Engineer: The target is a NadR/Ttd14 AAA domain-containing protein from Cronobacter, possibly just one domain of it.

Target sequence: MTSTARKIVITGGPGGGKSTLLHILARAGWNTSPETGRAIIQEQMRTGGVALPWEDKAAFAALMFSREKHAWHAADAIDNVVFFDRGIPDIVGYLTLCELSVPEALHQAAMRLRYASTVFIAPPWEAIFTQDAERRQTFDEAVRTFEVMKRVYTRYGYQLAELPFTTPQARADWILAQTALIRPRQ

Starting binder sequence: SMTPEEIYERMQSGDFYADEMQELLSELDNLSEEEQEEFPEEYGVETVSDLYDKAMFGKLKEKPN

The two are predicted to dock like this:
Amino acid sequence: MTSTARKIVITGGPGGGKSTLLHILARAGWNTSPETGRAIIQEQMRTGGVALPWEDKAAFAALMFSREKHAWHAADAIDNVVFFDRGIPDIVGYLTLCELSVPEALHQAAMRLRYASTVFIAPPWEAIFTQDAERRQTFDEAVRTFEVMKRVYTRYGYQLAELPFTTPQARADWILAQTALIRPRQ
Amino acid sequence: SMTPEEIYERMQSGDFYADEMQELLSELDNLSEEEQEEFPEEYGVETVSDLYDKAMFGKLKEKPN
């Protein structure tokens, strides 16, 4: 299996169950690469930095890009599959959602630093979102994010496989079957 | 400081100014390791992740000029 084929992306909008799925894969012993935004928010808040989504979205995206490039290269040292909680094209999607320009360096990295050709995507799951107005707005945001991420990954030549609407454990089993992977030894 | 239950209940409102979001995320970060482990298990890993996703992808309230 090539180094590129060992880097498997899971993407999607908020509230689609992606984080729970990645958590299950990690607890089962698979290598995972975390999404970068959470750690950046924590570090910027701790240090008084301004590279936060509510302060400077472009600076925040630049830090995500820097860390995601590092994570992509670091996965080359791992002699097994690495499940990526989002990838470099997600940062293109983030900037697109923010109505900000995509820097040429980011576009070039999205073209050159490749992941496995099938990208898994968590669709929005209406049954999870409540019926009140605040939850409806959150669901609409999740749908927008899902659609943008799907468009961006398609633009960069990936084929997307939508996660089934089922339990988190069944989703994990389904991904492993789709990728013909053998569970890691305990 | 806020308890894990108070953080969870505040997250359910879903309607924040940026300073409110920053305060809530700071309260989440102040939880002890044991509280953080119980918080994700009790309220789910996805619930904590959803708060960060709202901060990243969601629209926060804008204060009037």

Analyst: All structures and binding effects here are computed predictions, not measurements.

Engineer: The first candidate changes binder Leu25 to Trp and Lys59 to Tyr. Leu25 rests against target Met45 and Trp54, and the Lys59 backbone hydrogen-bonds to target Glu141. Would binding get stronger?

Analyst: No, it is predicted to weaken greatly. Trp25 leaves target Trp54 for Ile41 and Gln42, keeping Met45, while Tyr59 reaches target Pro14, Glu141 and Thr145. Binder Gln22 loses its hydrogen bond to target Trp54, and binder Lys54 its salt bridge to Glu141. The larger rings may disturb the surrounding fit.

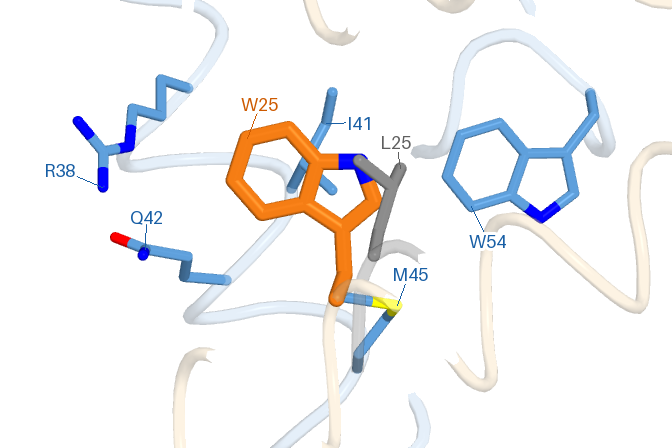
Binder Leu25 to Trp near target Gln42, Met45 and Trp54, with the old side chain gray, the new one orange and target residues blue. Dashes in these pictures mark polar contacts in a single prediction; the text follows the consensus of the predictions, so the two can differ.

Engineer: Take Gln22 to Leu with Val45 to Leu. Gln22 touches target Met45 and hydrogen-bonds to Trp54; Val45 touches target Ser19 and His23. Is the association less stable?

Analyst: Yes, it is modelled as less stable than with the parent sequence. Leu22 keeps both neighbours but cannot make the hydrogen bond, and Leu45 has no lasting target contact. Either loss could matter.

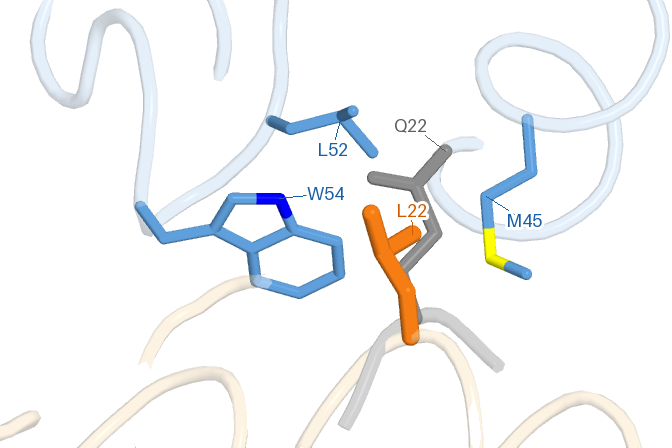
Binder Gln22 to Leu beside target Met45, Leu52 and Trp54.

Engineer: Ala55 lies against target Trp54, and Met56 against target Gly37 and Phe60. Is Ala55 to Glu with Met56 to Gly a gain or a loss?

Analyst: A large predicted loss, with no reliable binding arrangement. Glutamate brings charge to a nonpolar contact, while glycine removes a hydrophobic side chain and may loosen the helix.

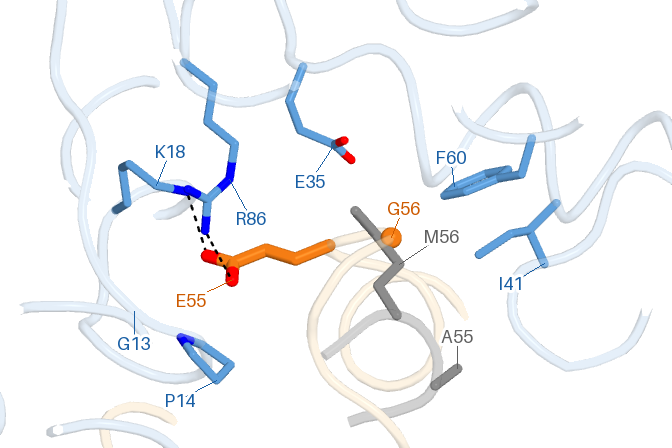
Binder Ala55 to Glu and Met56 to Gly, with target Glu35, Ile41 and Phe60 among the residues shown.

Engineer: Would Glu46 to Ser with Met56 to Phe strengthen binding? Glu46 hydrogen-bonds to the backbone of target Gly17, Ser19 and Thr20, and Met56 meets target Gly37 and Phe60.

Analyst: No, computed binding is far weaker. Ser46 stays by target Ser19 and Thr20 but gives up most of that network, which probably suits a carboxylate. Phe56 adds contact with target Glu35 and Ile41, yet binder Lys54 and Lys59 lose their bonds to target Glu141.

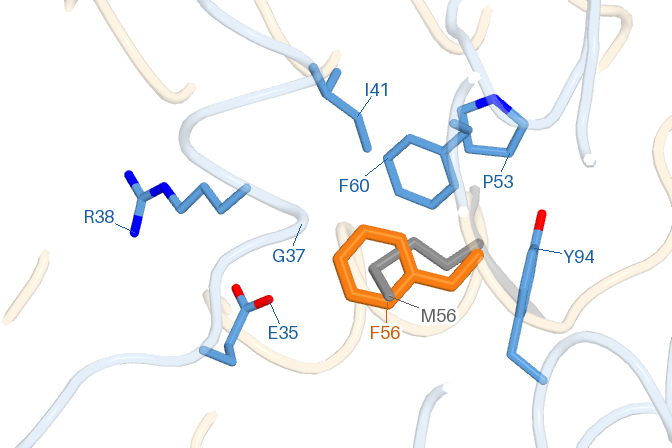
Binder Met56 to Phe among target Glu35, Gly37, Ile41 and Phe60.

Engineer: Do Ala55 to Leu and Gly58 to Leu destabilize the complex? Ala55 touches target Trp54, and Gly58 only grazes target Glu141.

Analyst: Yes, predicted stability falls. Leu55 loses the Trp54 contact, and Leu58 still just brushes Glu141. Binder Glu46 and Ser49 lose hydrogen bonds around target Ser19, though binder Asp53 gains a salt bridge to target Lys18. The extra bulk may nudge the helix out of place.

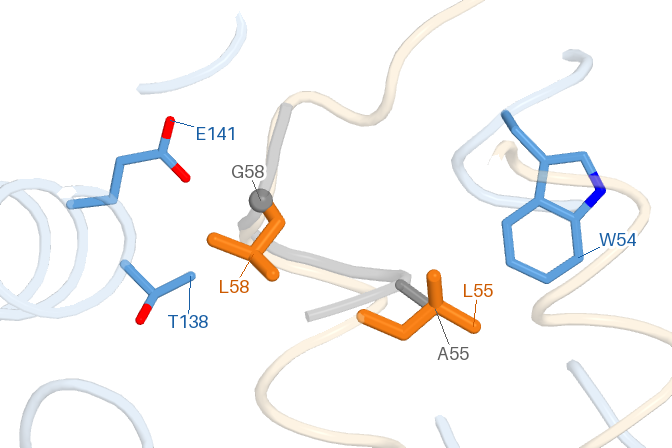
Binder Ala55 to Leu and Gly58 to Leu near target Trp54, Thr138 and Glu141.

Engineer: Now pair Met56 to Phe, at target Gly37 and Phe60, with Gly58 to Ala, at the edge of target Glu141. Gain or loss?

Analyst: Seemingly a loss, by the prediction. Phe56 also reaches target Tyr94, but Ala58 makes no stable contact, and binder Asp50 loses its hydrogen bond to target Gly15. Both Phe56 candidates lose the bonds to target Glu141, hinting that flexible methionine fits better, though neither isolates the mutation.

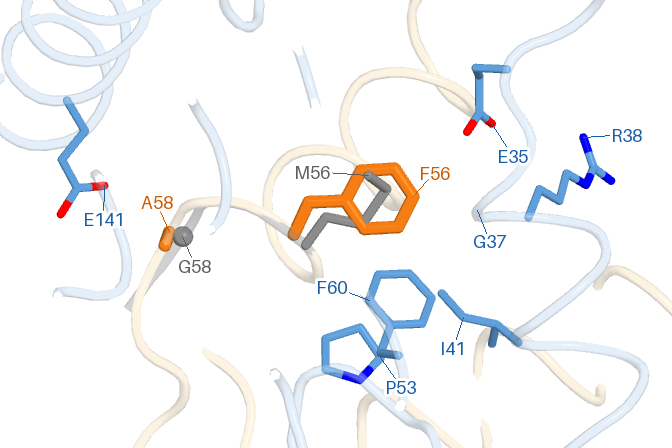
Binder Met56 to Phe and Gly58 to Ala near target Gly37, Phe60 and Glu141.

Engineer: Asp29 skims target Gln42, while Phe57 sits among target Arg86, Tyr94, Leu97, Thr145 and Met149. Would Asp29 to Asn with Phe57 to Asp tighten binding?

Analyst: No, it is expected to weaken sharply. The binder shifts, with Asp57 forming a salt bridge to target Arg155 and Asn29 meeting target Met111 and Arg112. A small charged side chain probably cannot replace the ring in that largely hydrophobic pocket.

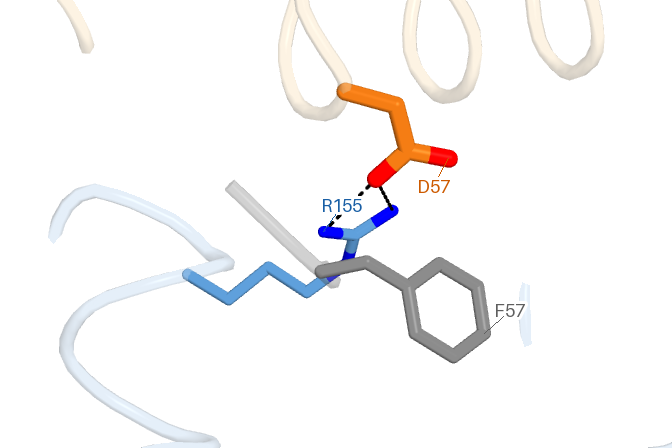
Binder Phe57 to Asp near target Arg155, with the old binder overlaid on the new pose.

Engineer: Does Asp53 to Phe with Ala55 to His make the association less stable? Asp53 contacts target Pro14, and Ala55 target Trp54.

Analyst: Yes, much less stable in the prediction, which finds no convincing placement. The rings may crowd the interface, and position 53 loses an acid near positively charged target residues.

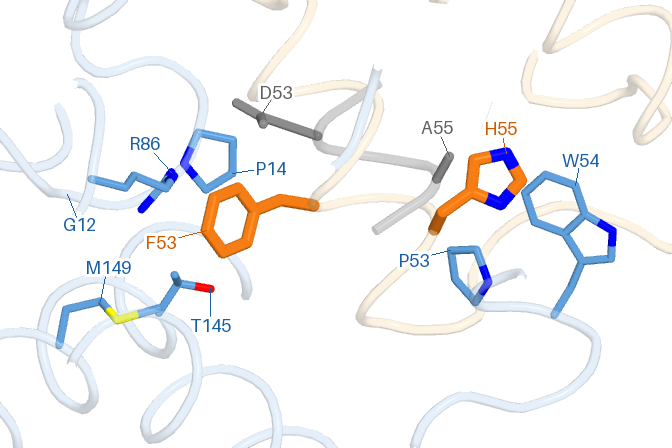
Binder Asp53 to Phe and Ala55 to His near target Pro14, Trp54 and Arg86.

Engineer: How about Leu25 to Arg with Phe57 to Gln? Leu25 covers target Met45 and Trp54, and Phe57 fills the pocket by target Tyr94 and Leu97. Gain or loss?

Analyst: A heavy predicted loss, with the binder's position left uncertain. Both mutations put polar groups on hydrophobic surfaces, a likely cause, though their shares cannot be separated.

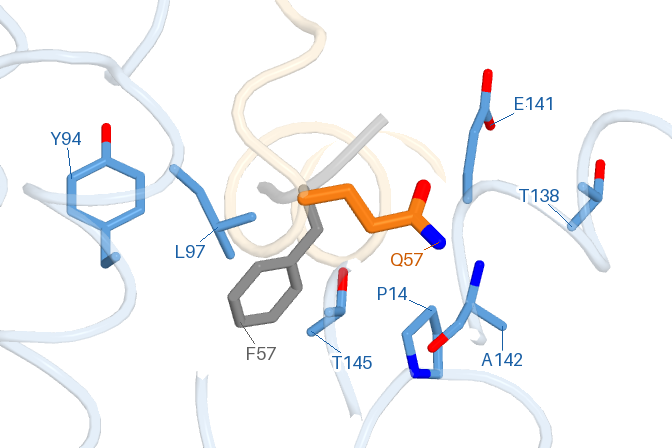
Binder Phe57 to Gln near target Tyr94, Leu97 and Thr145.

Engineer: Would Asp15 to Glu with Asp53 to Glu improve binding? Asp15 lies near the like-charged target Glu134, and Asp53 against target Pro14.

Analyst: No, predicted binding stays about the same, and the parent sequence is kept. Glu15 is clear of the target, and Glu53 adds salt bridges to target Lys18 and Arg86. Binder Asp50 and Lys54 lose their bonds to target Gly15 and Glu141, perhaps cancelling the benefit.

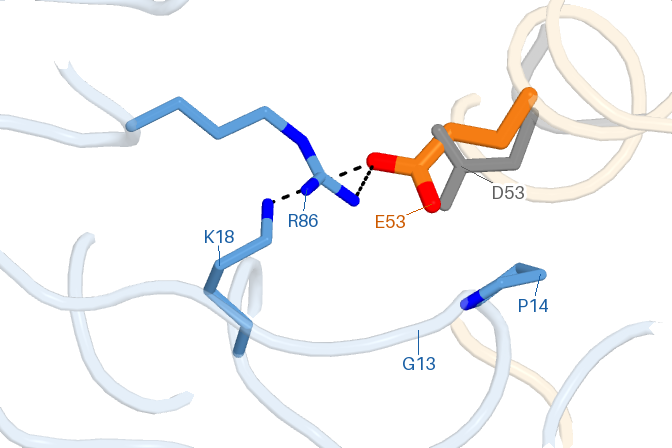
Binder Asp53 to Glu beside target Pro14, Lys18 and Arg86.

Engineer: Ala18 touches target Trp54, and Glu46 bonds to the target backbone around Ser19. Do Ala18 to Phe and Glu46 to Tyr lower stability?

Analyst: Yes, modelled stability drops. Phe18 stays on Trp54, but Tyr46 abandons the backbone site for target Thr138, and binder Ser49 loses its hydrogen bond to target Ser19. Removing the carboxylate is a plausible cause.

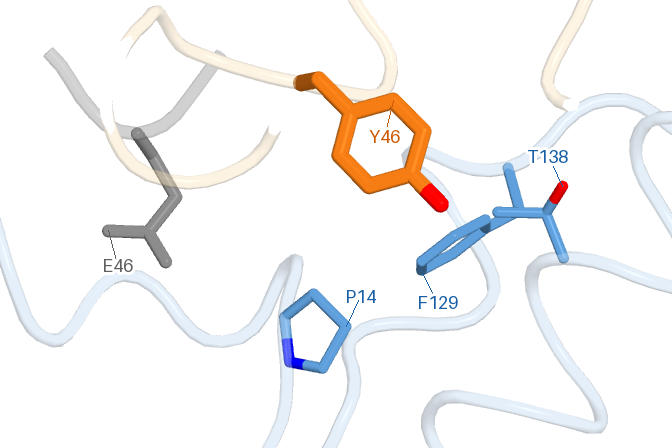
Binder Glu46 to Tyr near target Pro14, Phe129 and Thr138, with the old binder overlaid on the new pose.

Engineer: Is Gln22 to Arg with Val48 to Pro a gain or a loss? Gln22 touches target Met45 and hydrogen-bonds to Trp54, while Val48 grazes target Arg38.

Analyst: A predicted gain, and this becomes the parent sequence. Arg22 lies along target Trp54 and forms a salt bridge with target Glu55; Pro48 has no lasting target contact. The binder shifts, its Gln36 bonding to target Arg38 and its Glu46 losing backbone bonds to target Ser19 and Thr20. Arginine's long, charged side chain may suit this spot, but proline could contribute by shaping its helix near the start.

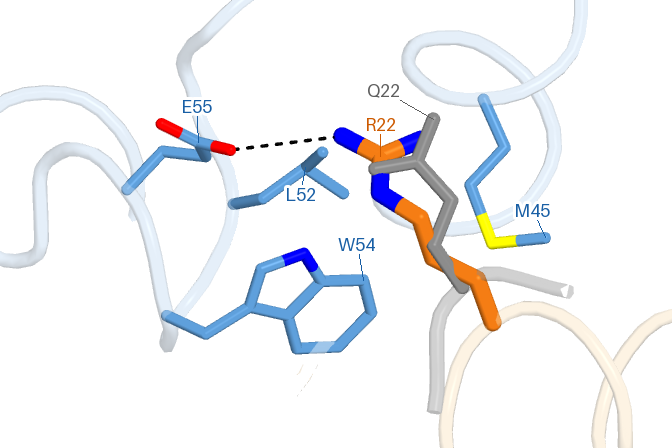
Binder Gln22 to Arg beside target Met45, Trp54 and Glu55.

Engineer: In this parent sequence, Ser13 brushes target Glu134, Arg135 and Thr138, and Glu46 rests on target Gly15. Would Ser13 to Glu with Glu46 to Asp strengthen binding?

Analyst: Yes, it is predicted to get stronger, so both mutations carry forward. Asp46 hydrogen-bonds to target Ser19, while Glu13 makes no regular contact. Binder Tyr43 settles against target Trp125 and Ile128, and Arg22 against target Met45, though contacts with target His23, Arg38 and Pro168 go. The shorter acid may suit the shifted loop, but its effect is not isolated.

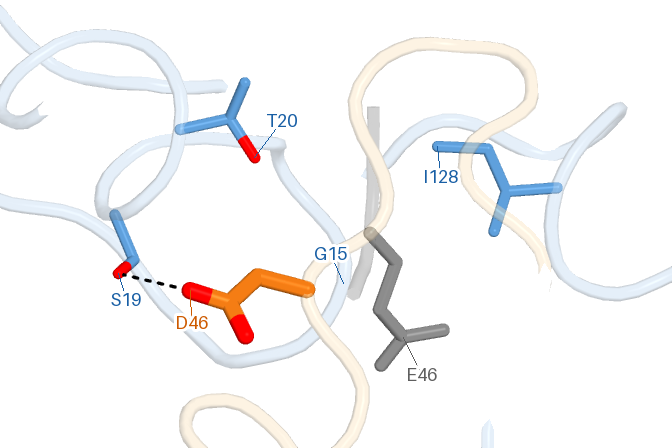
Binder Glu46 to Asp near target Gly15, Ser19, Thr20 and Ile128.

Engineer: Neither Phe16 nor Glu38 keeps contact with the target. Do Phe16 to Tyr and Glu38 to Ala destabilize the association?

Analyst: Yes, computed stability declines. The new residues also stay off the target, but binder Tyr43 leaves target Trp125 and Ile128, and binder Gly44 loses its backbone hydrogen bond to target Thr20. The effect appears indirect.

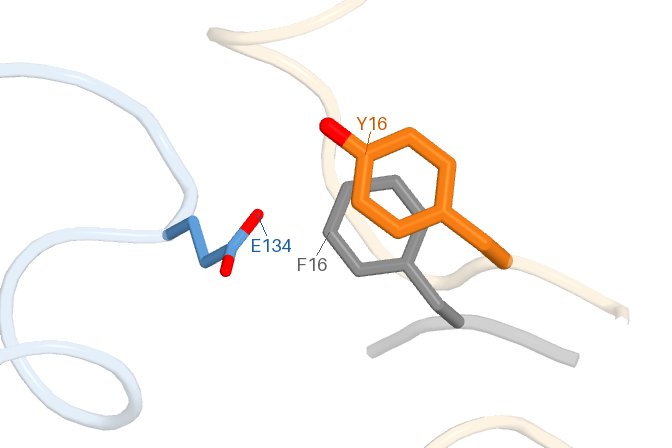
Binder Phe16 to Tyr with target Glu134.

Engineer: Tyr17 and Thr47 also lack stable target contacts. Is Tyr17 to Thr with Thr47 to Val a gain or a loss?

Analyst: Seemingly a loss in predicted binding. Neither replacement engages the target, and the contacts do not explain the result.

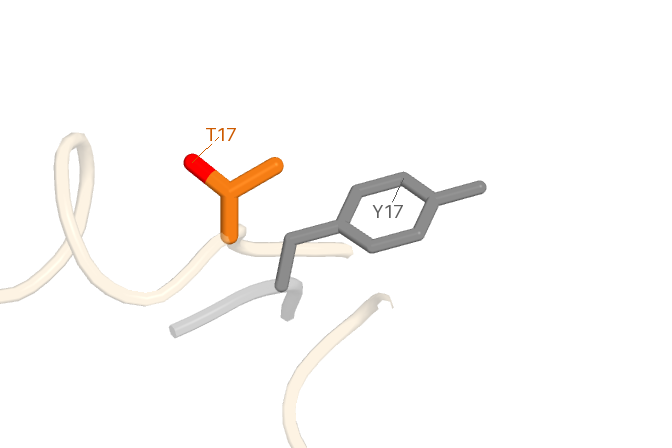
Binder Tyr17 to Thr, with no target residue close enough to draw.

Engineer: Would Glu5 to Gln with Glu62 to Pro give stronger binding? Both glutamates are free of lasting target contact.

Analyst: No, it is predicted to be far weaker. The replacements stay clear too, yet binder Arg22 leaves target Trp54, and binder Gly44 and Asp46 lose hydrogen bonds to target Thr20 and Ser19. Why such remote mutations do this is unclear.

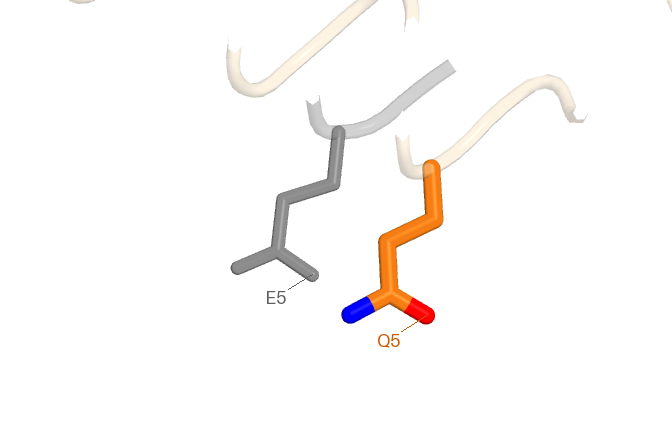
Binder Glu5 to Gln, with no target residue within drawing range.

Engineer: Which design comes out best overall?

Analyst: The one carrying Ser13 to Glu, Gln22 to Arg, Glu46 to Asp and Val48 to Pro. Its predicted binding is far better than the starting design's, with a confidently modelled interface.

Final binder sequence: SMTPEEIYERMQEGDFYADEMRELLSELDNLSEEEQEEFPEEYGVDTPSDLYDKAMFGKLKEKPN

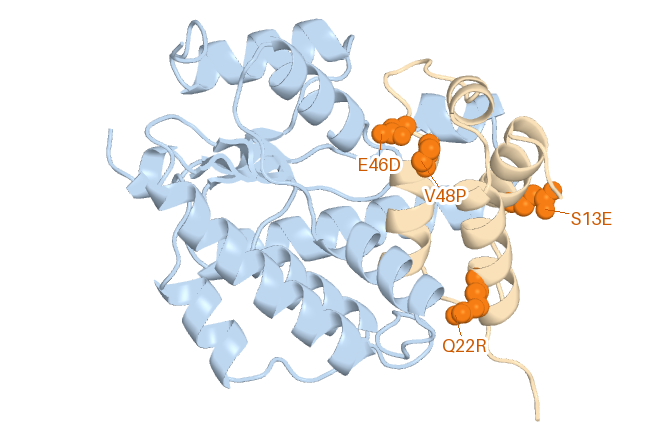
The final complex, with the target pale blue, the binder pale orange and side chains that differ from the start as orange spheres.

Engineer: What does this target want from a binder?

Analyst: The predictions favor a hydrophobic core: binder Phe57 in the pocket by target Tyr94, Leu97 and Met149, and Met56 against target Gly37 and Phe60. Binder Ala18, Met21, Leu25, Leu60 and the long side chain of Arg22 gather around target Trp54. Aromatic binder Tyr43 lies on target Trp125 and Ile128, and Tyr52 on target Arg38, Ile41 and Gln42.

They also favor acids at the polar site: binder Asp46 at target Ser19, Asp50 at the target Gly15 backbone, and Asp53 at target Arg86, where glutamate also seems tolerated.

Judging from paired mutations, they disfavor polar replacements for binder Phe57, bulkier residues at positions 25, 55, 56 and 58, and removing the acid at 46. Even binder positions away from the target are not safe to change freely.